Designing a minibinder for scallop ADP-ribosylation factor 6-like protein

The site on this target, an ADP-ribosylation factor 6-like protein from Pectinidae, poses a problem of mixed chemistry. Aromatic and aliphatic side chains from its strands lie beside a helical stretch where hydrocarbon alternates with polar groups. A binder has to cover the greasy surface without leaving hydrogen-bonding groups stranded. All structures and binding outcomes here come from computational prediction, and none has been measured in an assay.

The target sequence is MGMLSTKICGEEDVFLKLLMLGLDNAGKTTILYRIVQNEMVKTCPTAGFNVEMVTPCNGVNLSVWDVGGQRQLRPIWIHYISGTRGLIYVVDSSDRKRMPEAAEELFRILNSPDMSASCPLLVLANKTDMPNAMESSEIIDILNLQSVRKRKWLVQSCCAKTGKGVHEAVTELGRLVKEHKT

The 64-residue starting binder is MSDFEVMKRLMQIHIALYQNPGDKKIKKKQKKRLRKLIRETENPALKEKLKRIYKQEFGEDFKQ

Here is the predicted structure of the unmutated complex.
């Protein structure tokens, strides 16, 4: 079973798995802590990954799996994409030099046979406070997101350090997850 | 053991292996951990996934 299953209040409540990926230094862990406000289950005693529970999020219980983005860890990503109900991909909007690398890793995951073709994609364009940070339209172009046809996707600009844009991202996550209950 | 806990422990094993390539002591420890995890996993489909990962990471079939 690739989906986490926990009954709360005896209904169809389960912890739906969200996978948070992105290159190292994109700010994933900071974003994770900005998203999580309620009961938290910290499962990583050191470095490399975090799993946090967000309950309730628009009436949905979520588990967010933040997996390390360093190059040596990226081969692990494929083992955790089965059963994912929403993909969060974090990019550093100030680091144009690494955007081709970020795009390559994103499409490696999206093209994996284990990734549901209908799993929604939320791209978090982090570090918008930095000088010369890319606009959302530029990120859409560089990541070639318009070539993504069957999958719903959205780009949300944010700054994890200040929290700007993060509430909007959480709202969109909840909406996307609700649309893909099955 | 719940499937959630199994996947969480698998992640810990993976992180240790991939952050420490070539470290024979760590590889031996994680191999032992994965063998234990396979034995303790109740879900048959998940147990078979773990056995495939065992072969991928250690180059040998899992044996009781």
């Amino acid at each position: 079973m690739g989906m986490l299953s926990t009954k709360i209040c005896g209904e169809e409540d389960v912890f739906l798995k969200l996978l948070m990926l992105g290159l190292d230094n994109a700010g994933k862990t900071t974003i994770l802590y900005r998203i999580v406000q309620n009961e938290m289950v910290k499962t990583c005693p050191t470095a490399g990954f975090n799993v946090e529970m967000v309950t309730p999020c628009n009436g949905v219980n979520l588990s967010v799996w933040d997996v390390g983005g360093q190059r040596q860890l990226r081969p692990i990503w494929i083992h955790y994409i089965s059963g994912t109900r929403g993909l969060i991909y974090v990019v550093d909007s100030s680091d144009r030099k690494r955007m081709p690398e970020a795009a390559e890793e994103l499409f490696r995951i999206l093209n994996s046979p284990d990734m549901s073709a209908s799993c929604p994609l939320l791209v978090l364009a982090n570090k918008t406070d930095m000088p010369n940070a890319m606009e959302s339209s530029e990120i859409i172009d560089i990541l070639n997101l318009q070539s993504v046809r069957k999958r719903k996707w959205l780009v949300q600009s944010c700054c994890a350090k200040t929290g700007k844009g993060v509430h909007e991202a959480v709202t969109e996550l909840g909406r996307l997850v609700k649309e893909h209950k099955t | 053991m719940s499937d959630f806990e199994v996947m969480k422990r698998l992640m810990q094993i993976h992180i240790a292996l991939y952050q420490n390539p070539g470290d024979k002591k760590i590889k031996k420890k994680q191999k032992k951990r994965l063998r234990k995890l396979i034995r303790e996993t109740e879900n048959p489909a998940l147990k078979e996934k773990l056995k495939r990962i065992y072969k991928q990471e250690f180059g040998e079939d899992f044996k009781q």

In the starting model, the binder's first helix lies across the target's strand residues Phe49, Val51, Met53, Trp65 and Val67 and its helical residues Leu73, Pro75, Ile76, His79 and Tyr80. The binder's third helix reaches target His79. Changes always refer to the binder, and each mutant is made from and compared with the reference, the best design up to that point.

1. With Y18S+K49Y+Q56T, the binder is predicted to bind far more weakly than the reference. In the reference, binder Tyr18 rests on target Pro75 and Ile76, Lys49 hydrogen-bonds to the backbone of target His79, and Gln56 only grazes that histidine. The mutant cannot be placed reliably. Losing the ring at 18 or the amine at 49 could each be costly.

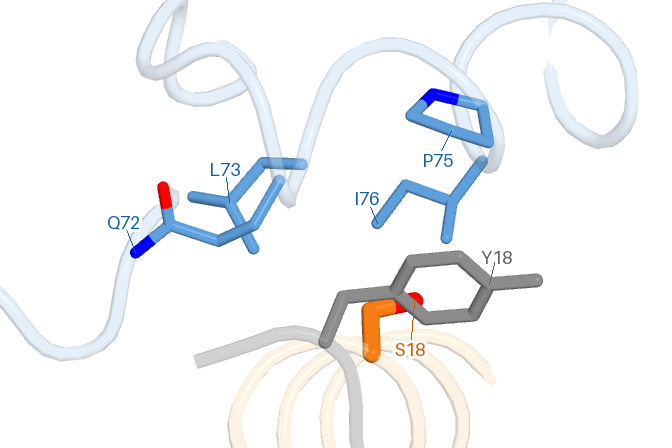
Y18S is shown near target Gln72, Leu73, Pro75 and Ile76, with the old side chain gray, the new one orange and target residues blue. Here and below, any dashes link polar atoms that lie close in one sampled model; the description keeps to bonds found in a majority of the models.

2. The Q12R+Q56E variant is expected to bind about as strongly as the reference. Arginine lies against target Phe49 as glutamine did, and glutamate at 56 remains at the fringe of target His79. Both positions seem to accept a charge, but the reference stays.

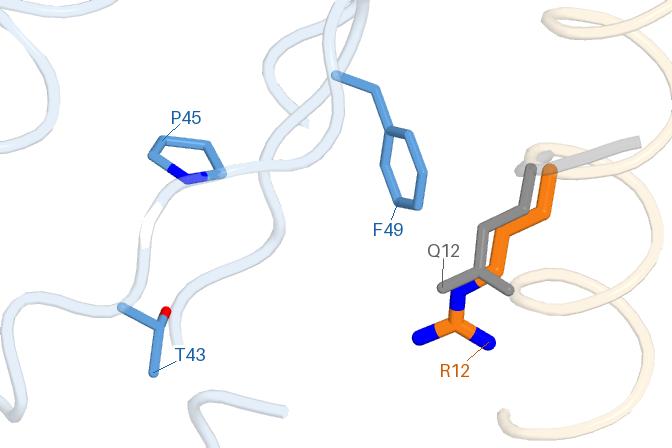
Q12R is shown with target Thr43, Pro45 and Phe49.

3. Introduced into the binder, L10S+I15Q severely compromises predicted affinity. Ser10 adds hydrogen bonding to target Tyr80, which leucine simply packed against. Gln15 keeps isoleucine's contacts with target Phe49 and Leu73, trading Gly48 for Ile76. Both changes put polar groups against largely nonpolar surface, and the new bonding may not repay the cost of shedding water.

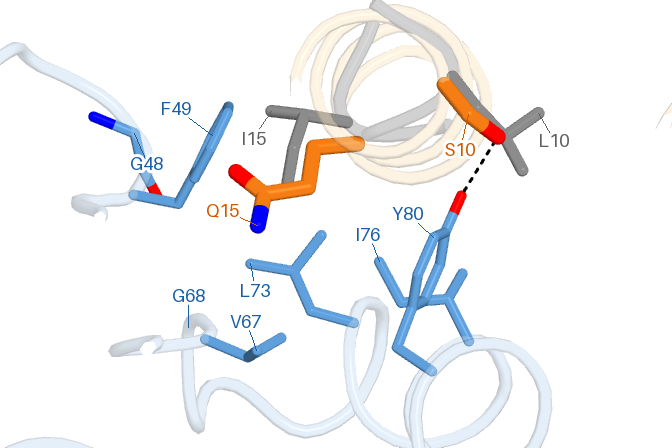
I15Q and L10S are shown with target Gly48, Phe49, Leu73, Ile76 and Tyr80.

4. Under Y18F+E57F, modelled binding is much worse. No dependable pose emerges. Phe18 retains the ring that met target Pro75 and Ile76 and lacks only the hydroxyl, while Phe57 replaces a third-helix glutamate that scarcely reached target His79. Either the missing polar group or the added bulk could be responsible.

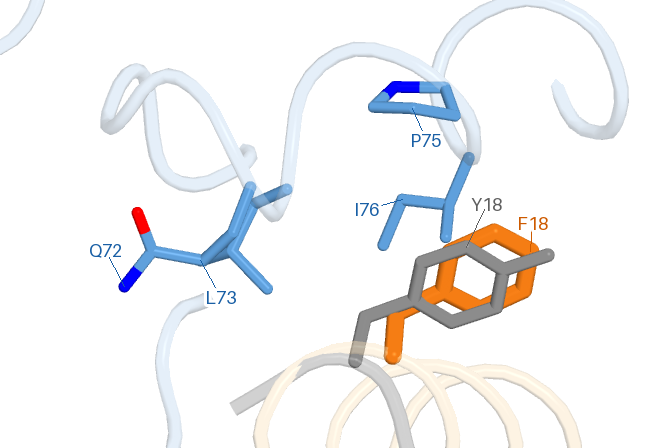
Y18F is shown with target Gln72, Leu73, Pro75 and Ile76.

5. The D3V+F4K binder is expected to bind more weakly than the reference. Position 3 makes no lasting target contact with either side chain. Binder Phe4, however, spans target Leu4, Val51, Met53 and Trp65, and lysine holds on to Trp65 alone. The likely cause is that a slender, charged chain covers this hydrophobic patch poorly.

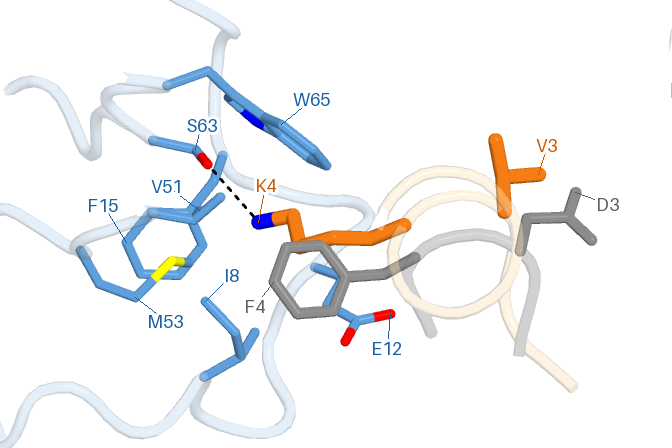
F4K and D3V are shown with target residues including Val51, Met53 and Trp65.

6. The K8M+I15V+Y18M variant is predicted to bind far less strongly. Binder Lys8 only brushed target Phe49 and Trp65, whereas Ile15 sat against Gly48, Phe49 and Leu73, and Tyr18 against Pro75 and Ile76. Two packing residues change at once, and with the mutant's position uncertain, the loss cannot be assigned.

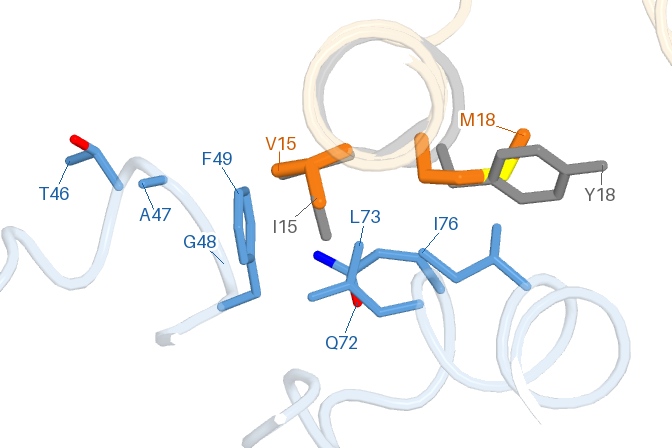
I15V and Y18M are shown with target Gly48, Phe49, Leu73 and Ile76.

7. Introducing M7F+Y18N lowers the computed affinity sharply. Binder Met7 fits against target Trp65 and Tyr80, where a rigid phenyl ring may be harder to accommodate. Asn18 offers less surface than tyrosine to target Pro75 and Ile76. There is no trustworthy complex in which to check either idea.

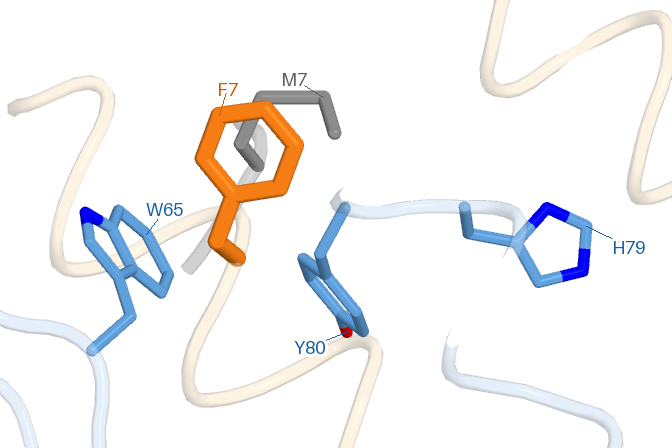
M7F is shown with target Trp65, His79 and Tyr80.

8. Under F4G+L10V+Q19H, predicted binding is far worse. The model finds no settled arrangement. Glycine removes the ring from the target's Val51, Met53 and Trp65 patch, valine shortens the side chain facing target Tyr80, and histidine replaces a glutamine lying on target Leu73. Glycine and valine may also destabilize the first helix.

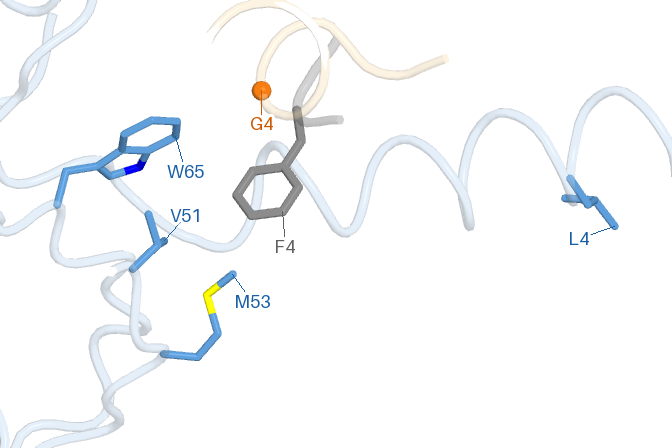
F4G is shown with target Leu4, Val51, Met53 and Trp65.

9. With M11R+I53F, the binder is computed to bind much more weakly. Binder Met11 sits at the center of the interface, among target Phe49, Trp65, Val67 and Tyr80, and Ile53 leans on target His79. The mutant has no convincing docked position. Burying a charge at 11 is the chief suspect, though the larger residue at 53 may contribute.

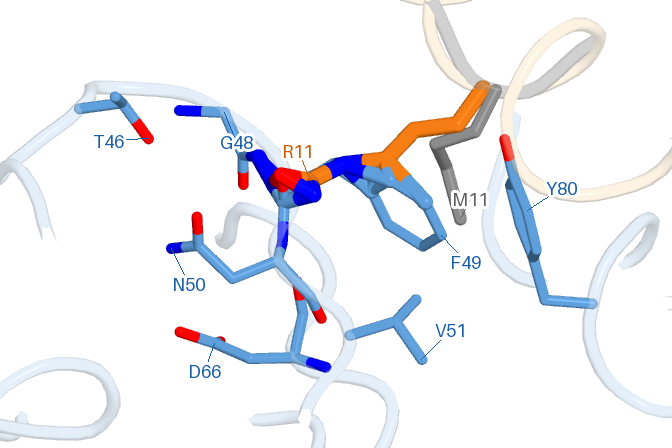
M11R is shown with target residues including Gly48, Phe49, Val51 and Tyr80.

10. The M11L+I15V+Q56E variant is predicted to bind more strongly than the reference. Leu11 keeps methionine's four target neighbors and the backbone-mediated hydrogen bond with Tyr80. Val15 still meets target Gly48, Phe49 and Leu73, and Glu56 now hydrogen-bonds to target His79. Leucine may fill the pocket with less flexibility to lose. Glu56 made no such bond in mutant 2, so its role seems to depend on context. All three changes pass into the new reference.

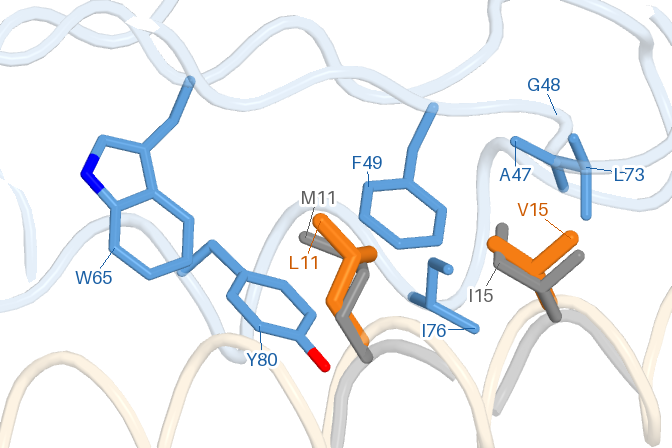
M11L and I15V are shown with target Gly48, Phe49, Trp65, Leu73 and Tyr80.

11. Introduced into this binder, Q12R+Y18H improves the predicted affinity. Arg12 preserves the contact with target Phe49. His18 gives up target Pro75, stays on Ile76 and gains a hydrogen bond to the backbone of target Gln72. A compact ring with polar nitrogens seems well suited to this edge. Q12R appeared in the neutral mutant 2, which points toward histidine without isolating it, and both changes are carried forward.

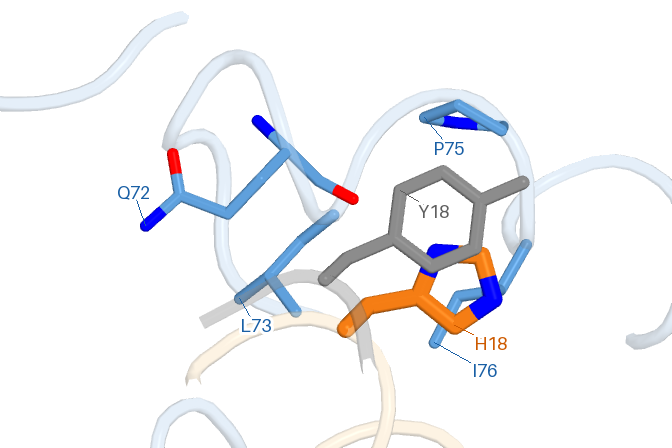
Y18H is shown with target Gln72, Leu73, Pro75 and Ile76.

12. Under S2I+F4L, binding is predicted to be worse. Position 2, in a loop, stays clear of the target. Leu4 in the binder reaches target Met53 and Trp65 but loses target Leu4 and Val51. Hydrophobicity alone appears insufficient here, and the breadth of the phenyl ring probably matters.

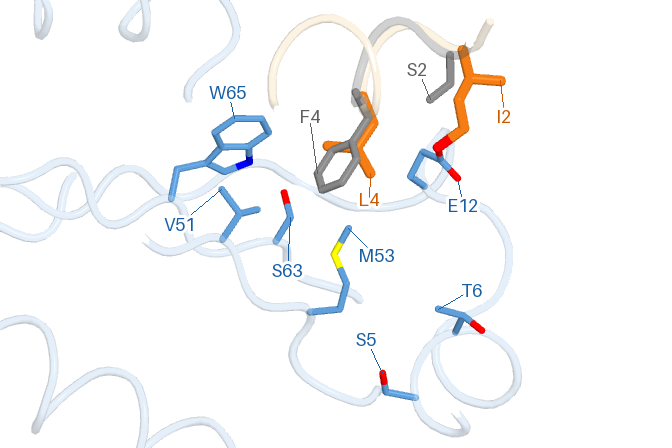
F4L and S2I are shown with target residues including Val51, Met53 and Trp65.

13. The L11I+I53L binder is expected to bind far more weakly than the reference. Both residues keep their target partners, and the only contact lost is the packing of binder Lys49 on target His79. That hardly explains so large a drop. Isoleucine branches closer to the backbone than leucine and may sit less comfortably at 11, but position 53 changes too.

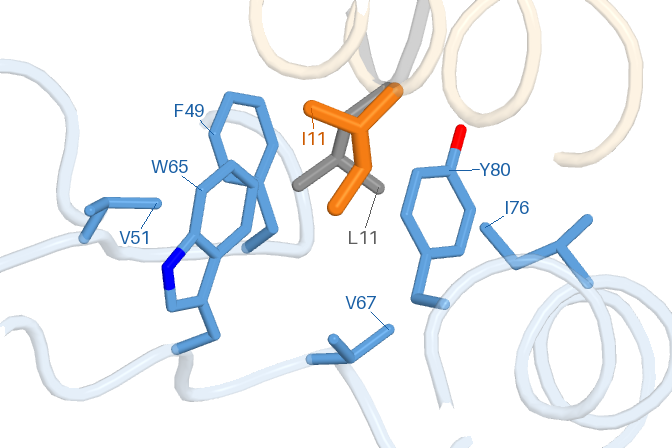
L11I is shown with target Phe49, Trp65, Val67 and Tyr80.

14. The F4T+Q19Y+K49L variant is computed to bind much less strongly. Tyr19 extends its reach from target Leu73 to Gln70 and Gln72. Meanwhile Thr4 all but leaves its patch, Leu49 loses the hydrogen bond to the target His79 backbone and most of the packing there, and binder Val15 comes off target Gly48. Extra contact at the rim apparently cannot offset these losses.

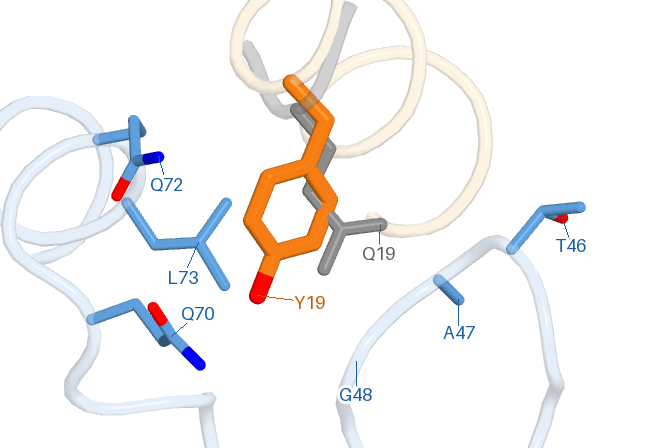
Q19Y is shown with target residues including Gln70, Gln72 and Leu73.

15. Introducing R12K+H18M+Q19K greatly reduces the modelled affinity. The lysines keep the existing contacts, 12 with target Phe49 and 19 with target Leu73. Met18 lies on target Leu73 and Ile76 but loses the bond to the Gln72 backbone. Elsewhere, binder Leu10 loses a backbone-mediated hydrogen bond with target Tyr80, His14 no longer packs on that tyrosine, and Val15 leaves target Gly48. This suggests that the whole helix seats differently.

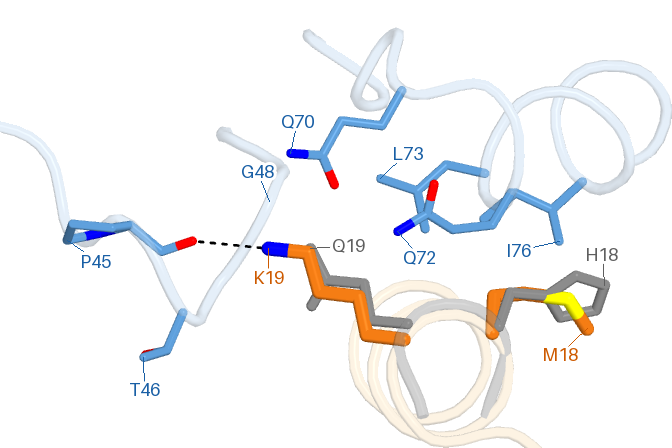
Q19K and H18M are shown with target Gly48, Gln72, Leu73 and Ile76.

16. Under F4L+R12A+E56Q, computed binding is much worse. Leucine again covers only target Met53 and Trp65. Ala12 still touches target Phe49, and Gln56 still hydrogen-bonds to target His79. The drop is larger than in mutant 12, which shares F4L, so the shorter side chain at 12 or the lost charges may add to it.

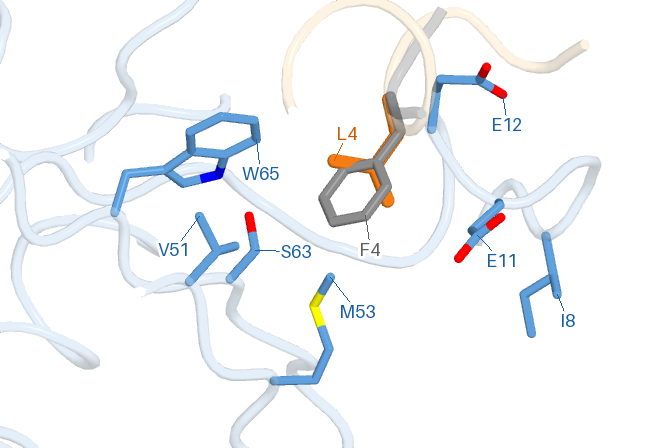
F4L is shown with target residues including Val51, Met53 and Trp65.

17. With K8L+H14Q, the binder is predicted to bind more strongly than the reference. Lys8 merely skimmed target Val51 and Trp65, whereas leucine settles on Val51. Gln14 gives up histidine's packing on target His79 and Tyr80 but hydrogen-bonds to both, the His79 bond being new, and remains against Ile76. Each change plausibly matches the local chemistry better, and they enter the reference together.

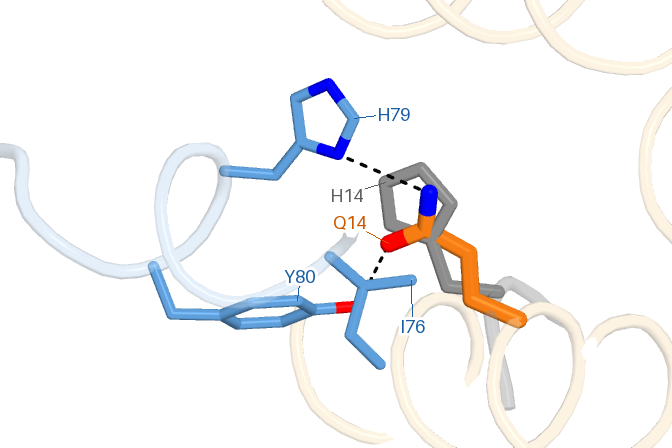
H14Q is shown with target Ile76, His79 and Tyr80.

18. The F4I+L11R variant is expected to bind far less strongly. As in mutant 9, which also has arginine at 11, no credible pose is found. A charge is directed at the pocket of target Phe49, Trp65, Val67 and Tyr80, while the ring covering target Val51, Met53 and Trp65 is removed. Either could do the damage.

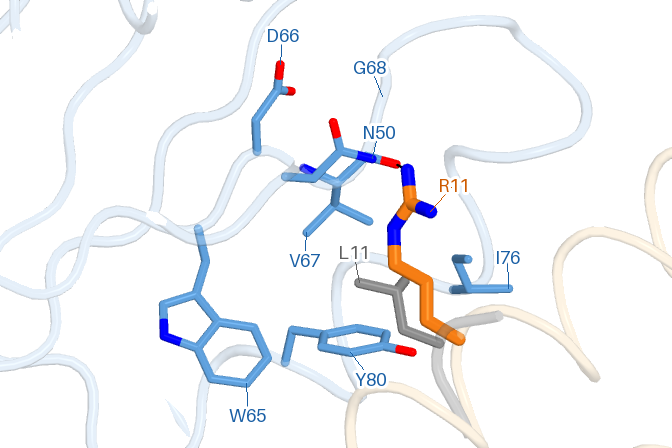
L11R is shown with target Trp65, Val67, Ile76 and Tyr80.

The best design overall is mutant 17, carrying K8L+M11L+Q12R+H14Q+I15V+Y18H+Q56E. It is predicted to bind far better than the starting binder, and its interface is modelled with confidence.

Its sequence is MSDFEVMLRLLRIQVALHQNPGDKKIKKKQKKRLRKLIRETENPALKEKLKRIYKEEFGEDFKQ

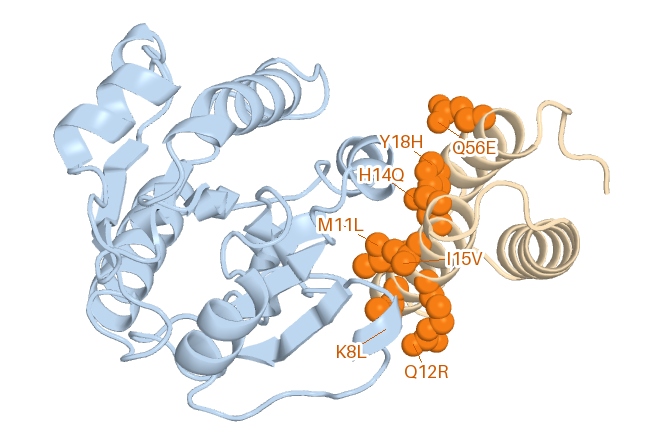
The final complex is shown with the target pale blue, the binder pale orange and the side chains that differ from the start as orange spheres.

Since every mutant combines changes, preferences at single positions are inferences. The predictions favor a hydrophobic face on the binder's first helix: phenylalanine at 4 over target Val51, Met53 and Trp65, leucine at 8 beside Val51, leucine at 11 in the central aromatic pocket, and valine at 15 against Phe49 and Leu73. Binder Met7 and Leu10 complete the cover on target Tyr80, and Arg12 lies on Phe49.

Along the target's helical stretch, the predictions favor well-placed polar groups: binder Gln14 toward His79 and Tyr80, His18 toward the Gln72 backbone, and Lys49 and Glu56 toward His79, with Ile53 packed alongside. They argue against giving up the ring at 4, putting a charge at 11, making 10 and 15 polar together, or losing the hydrogen bonds from 18 and 49. Even an exchange of leucine and isoleucine at 11 and 53 is disfavored, so side-chain shape appears to matter as well as chemical class.